# Swaps in a minibinder against a bleomycin resistance protein

A leucine on a helix, with a glutamate one turn before it and a lysine one turn after, marks this site on the bleomycin resistance protein from Bacillales.

Target sequence: MKMIAAIPRFPVSLIQESILFYHKMGFEIVYSDSEYAILSMDKVEIHLFKWSETEGISKLVAQSCRIHVKKVEQFYEKYKDMNIIHPNGVLTRQNWGELDFTIIDLDNNAINFFQ

Starting minibinder, 87 residues: QRFRKLSKKEQEKLKREREERRMDLITDNFEYFLESNKGNPKLPEEAYTALLRRAKEALKNAPPEDKKFYKKELKKLIKFFEKYKKQ

All structures and effects on binding are computed, not measured. Each step makes one swap in the incumbent, the best design so far.

1. L51V: predicted affinity decreases. The swap shortens a hydrophobic side chain in binder helix 2. Neither the start nor the variant docks in a reliable position, so contacts cannot explain the difference. The start remains the incumbent.

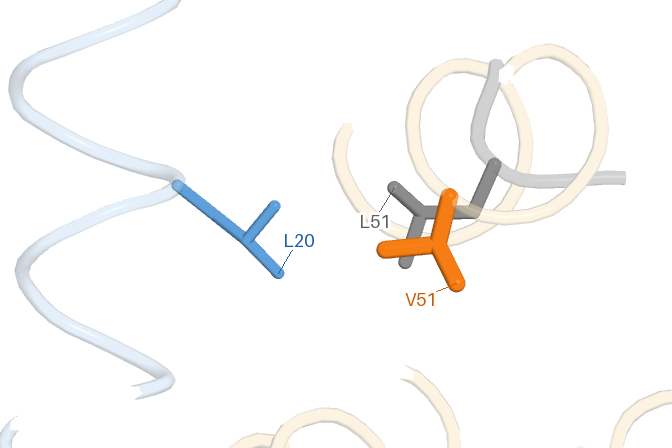
L51V near target Leu20, with the old binder laid onto the new pose, the old side chain gray, the new one orange and the target residue blue. Here and below, any dashes link polar atoms that lie close in one sampled model; the text follows the consensus of the predictions, so the two can differ.

2. N37L is computed to be unfavorable. A polar amide in a binder loop gives way to a hydrophobic group of similar size. The binder's placement stays uncertain, and Asn37 is kept.

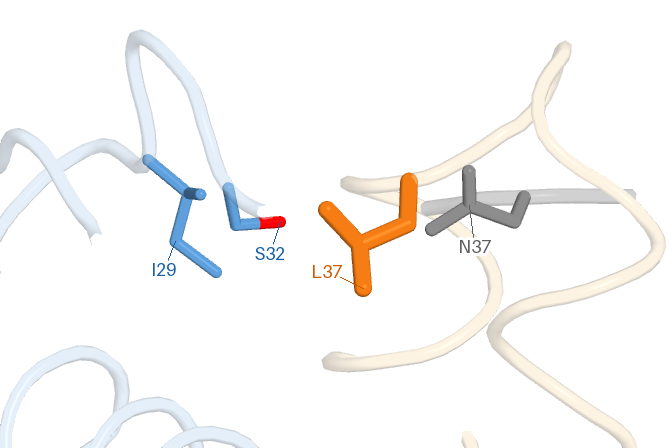
N37L with target Ile29 and Ser32, the old binder superposed on the new pose.

3. With E46A, predicted affinity falls. Binder helix 2 loses a negative charge and gains a small residue that generally suits helices. No dependable complex emerges to show why, and Glu46 stays.

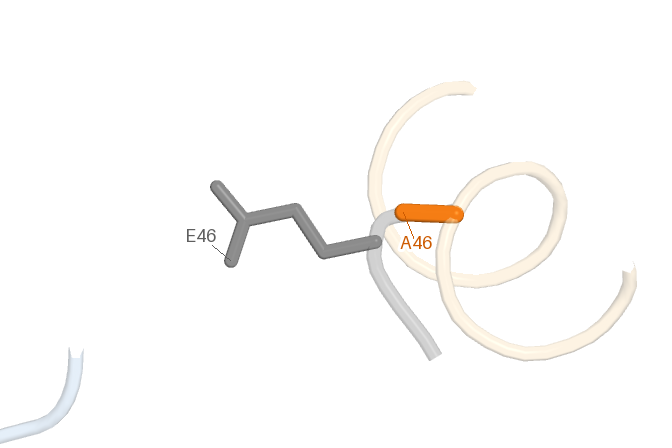
E46A, with no target residue near enough to draw.

4. F33L comes out unfavorable in the calculation. Leucine keeps this position in binder helix 1 hydrophobic but gives up the broad aromatic ring. Docking is still unresolved, so no particular contact can be blamed.

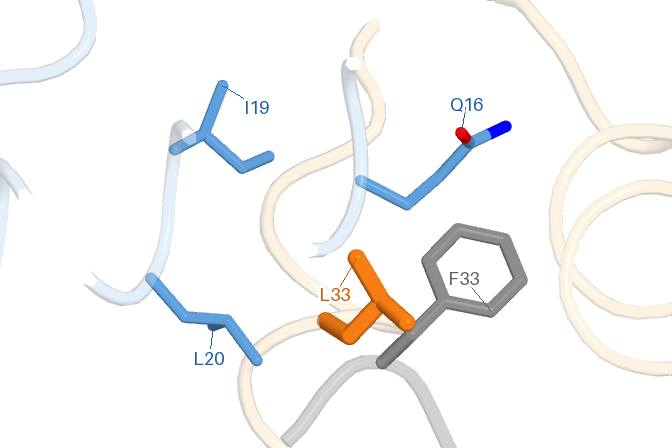
F33L with target Gln16, Ile19 and Leu20, the old binder overlaid on the new pose.

5. N37D lowers predicted affinity. Aspartate nearly preserves the shape of the binder's loop asparagine while adding a negative charge. As with leucine here, there is no trustworthy interface to interpret.

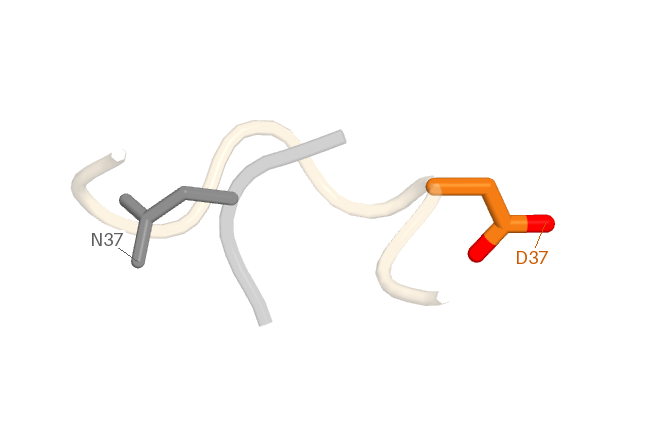
N37D, with the old binder laid onto the new pose and no target residue within drawing range.

6. For R21Y, the computed effect is unfavorable. An aromatic ring replaces a flexible, positive side chain in binder helix 1 without settling the binder on the target. The start is still the incumbent.

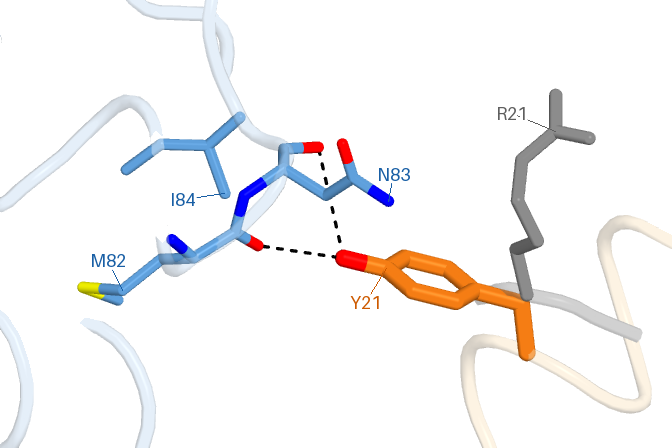
R21Y with target Met82, Asn83 and Ile84.

7. N29A greatly increases predicted affinity. The binder now takes a well-defined position, with Ala29 of helix 1 resting against target Leu20 and Lys24. A methyl group plausibly fits against the leucine and the hydrocarbon stem of the lysine, where a larger, polar amide would be costly to bury. Alanine's preference for helices may also help. This variant becomes the incumbent.

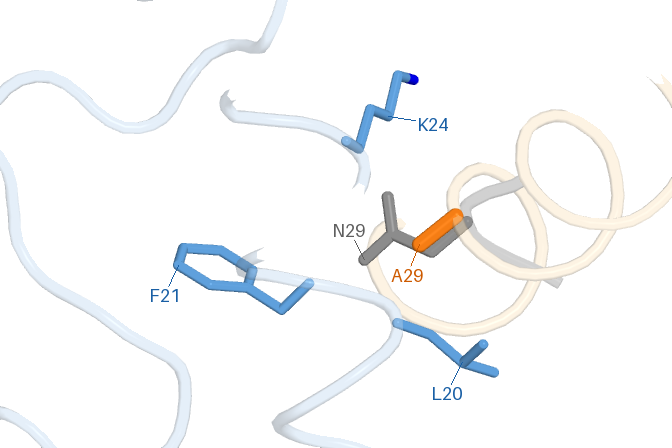
N29A with target Leu20, Phe21 and Lys24.

8. Y32E is computed to be favorable. In binder helix 1, Tyr32 lies against target His23 and Lys24. Glutamate gives up the histidine but stays against Lys24 and forms a salt bridge with it, while binder Leu25 settles onto target Phe21 and Lys24. Binder Arg21 loses its hydrogen bond to the backbone of target Asn83, and binder Arg22 loses a hydrogen bond to target Ser13 and a salt bridge to target Asp107. The new charge pair and packing apparently outweigh these losses, and the swap is carried forward.

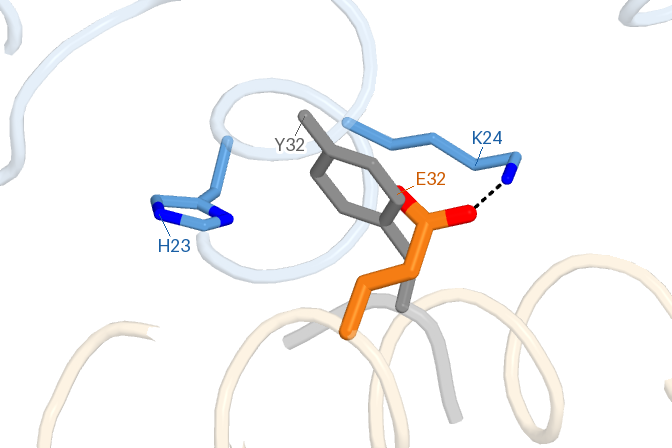
Y32E with target His23 and Lys24.

9. After L51Y, predicted affinity drops sharply. Binder Leu51 sits against target Glu17 and Leu20 in the incumbent, whereas the tyrosine variant no longer docks reliably. The rigid phenol may be too bulky for that space. Valine also loses ground in step 1, which suggests a preference for leucine's size and shape, although that comparison lacks a defined interface. Leu51 stays.

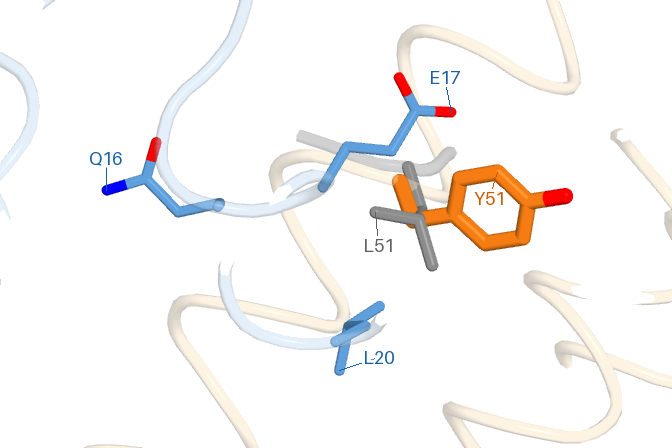
L51Y with target Gln16, Glu17 and Leu20.

10. A50V raises predicted affinity. Ala50 in binder helix 2 meets only target Gln16, while valine also reaches Leu14 in a target loop. Elsewhere, binder Leu43 gains contact with Ile29 on a target strand, and binder Arg54 stops packing against target Glu17. The extra methyl groups probably help by covering more hydrophobic surface. Val50 joins Ala29 and Glu32 in the incumbent.

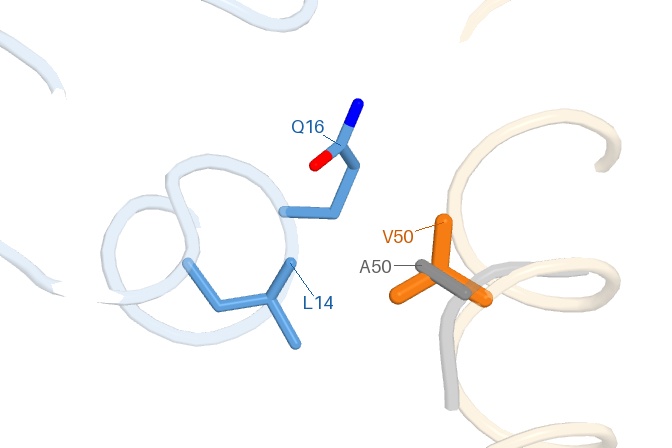
A50V with target Leu14 and Gln16.

11. A47M is predicted to be unfavorable. Ala47 in binder helix 2 only grazes target Gln16 and Leu20, and methionine presses against both as well as target Ile19. Binder Phe33 gains contact with target Ile29, but binder Leu43 loses it, and binder Leu25 leaves target Lys24. The longer side chain seems to make its contacts at the expense of the surrounding fit, and Ala47 is retained.

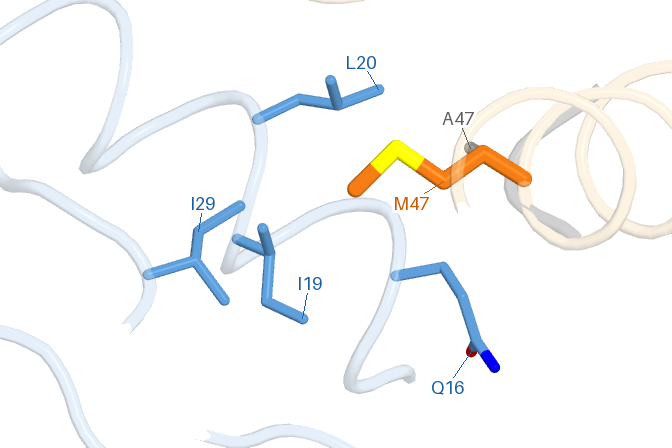
A47M with target Gln16, Ile19, Leu20 and Ile29.

12. R18K: predicted affinity decreases. The positive charge in binder helix 1 is preserved, and neither residue holds a lasting contact with the target. Binder Leu43 parts from target Ile29, but nothing local explains why. The swap is dropped.

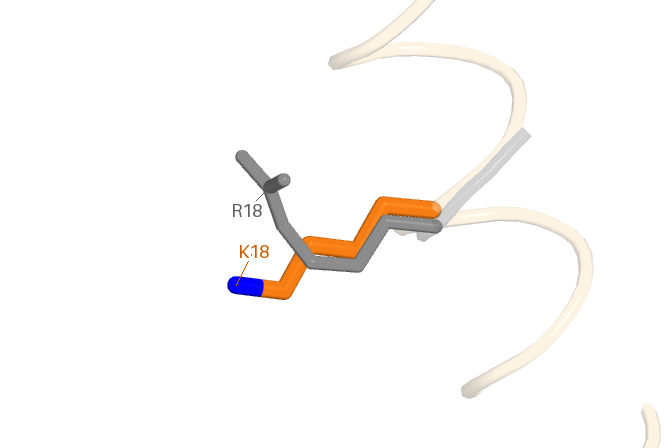
R18K, with no target residue close enough to show.

13. L25K is computed to be strongly unfavorable. Leu25 in binder helix 1 covers target Phe21 and Lys24, and with lysine the binder loses its defined placement. A likely reason is that the swap removes hydrophobic cover from the ring and brings a positive charge next to the target's lysine. The incumbent stands.

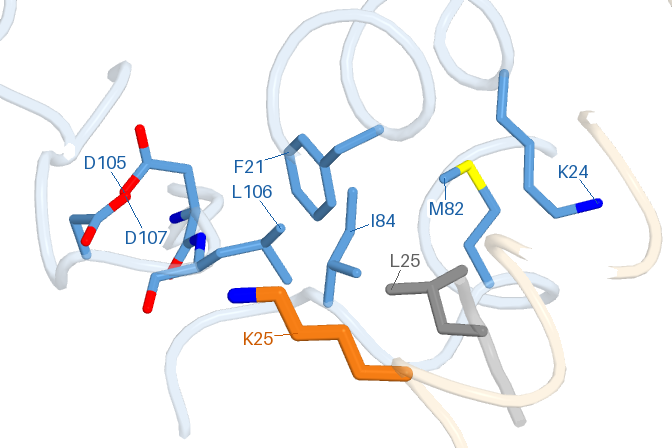
L25K laid onto the earlier design's pose, among target residues including Phe21, Lys24, Met82 and Leu106.

14. With E19R, modelled affinity goes down. The charge reverses at a position in binder helix 1 that has no steady partner before or after. The contact between binder Leu43 and target Ile29 disappears again, so any effect is presumably indirect. Glu19 is kept.

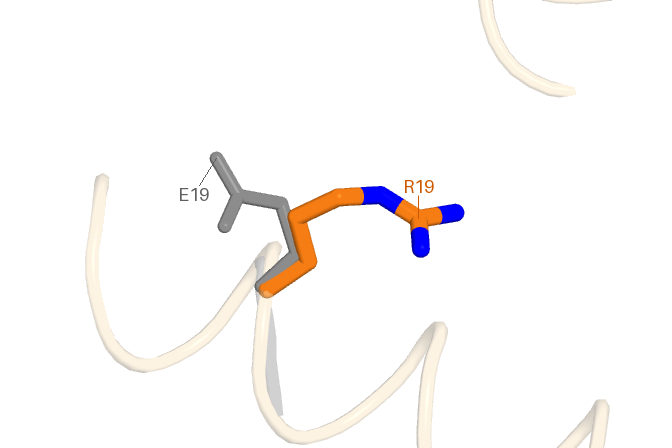
E19R, with no target residue in drawing range.

15. F81Y reduces predicted affinity. The swap adds a hydroxyl in binder helix 3, where neither ring engages the target consistently. The contacts offer no explanation, and Phe81 stays.

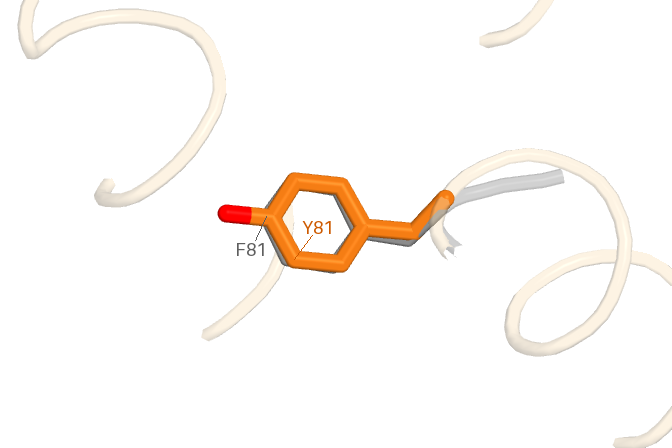
F81Y, with no target residue near enough to appear.

16. N37E brings a large decrease in predicted affinity. The binder's loop asparagine has no steady target partner, and glutamate just brushes target His23. Binder Arg54 regains packing against target Glu17, but binder Leu25 and Leu43 lose target Lys24 and Ile29, respectively. Since leucine and aspartate also fare worse in the starting design, asparagine may support the shape of the loop. It is retained.

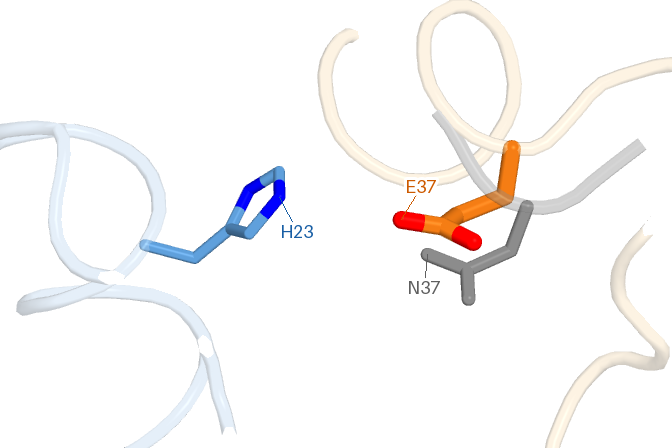
N37E with target His23.

17. E46T is computed to be markedly unfavorable. Glu46 in binder helix 2 scarcely reaches target Gln16, while threonine rests against it. Target Ile29 exchanges binder Leu43 for binder Phe33, as in step 11. Alanine is also unfavorable here in the starting design, so glutamate's charge or length may matter in a way the direct contacts do not show. The swap is discarded.

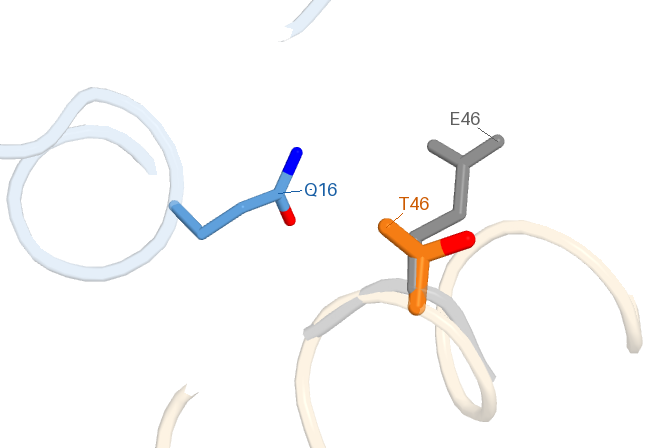
E46T with target Gln16.

The best design overall is N29A/Y32E/A50V, with far higher predicted affinity than the start and a confidently modelled interface.

Final sequence: QRFRKLSKKEQEKLKREREERRMDLITDAFEEFLESNKGNPKLPEEAYTVLLRRAKEALKNAPPEDKKFYKKELKKLIKFFEKYKKQ

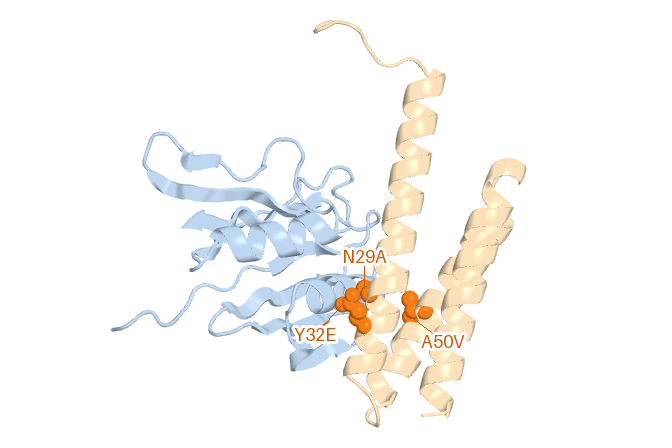
The final complex, with the target pale blue, the binder pale orange and the side chains of N29A/Y32E/A50V as orange spheres.

The predictions favor a binder that surrounds target Leu20 with nonpolar side chains from two helices, here Ala29, Phe30, Phe33 and Leu51. The largest predicted gain comes from the small alanine at binder position 29, and leucine is preferred at 51. Hydrophobic contacts spread outward from this center: binder Leu25 meets target Phe21 and Lys24, binder Ile26 meets target Glu17 and Leu106, binder Val50 meets target Leu14 and Gln16, and binder Leu43 meets target Ile29 and Ser32.

Around that patch, the predictions favor complementary charges. Binder Glu32 pairs with target Lys24, and binder Arg22 and Arg54 pair with target Glu17, with Arg22 also hydrogen bonding to the backbone of target Leu106. The roles of binder positions 22, 26, 30, 43 and 54 rest on the modelled structure alone, since no swap tests them.

The predictions disfavor lysine at binder position 25, bulkier side chains at 47 and 51, and every tested replacement of Asn37 and Glu46. A new local contact tends to be unfavorable in these models when it comes with the loss of packing at binder Leu25 or Leu43.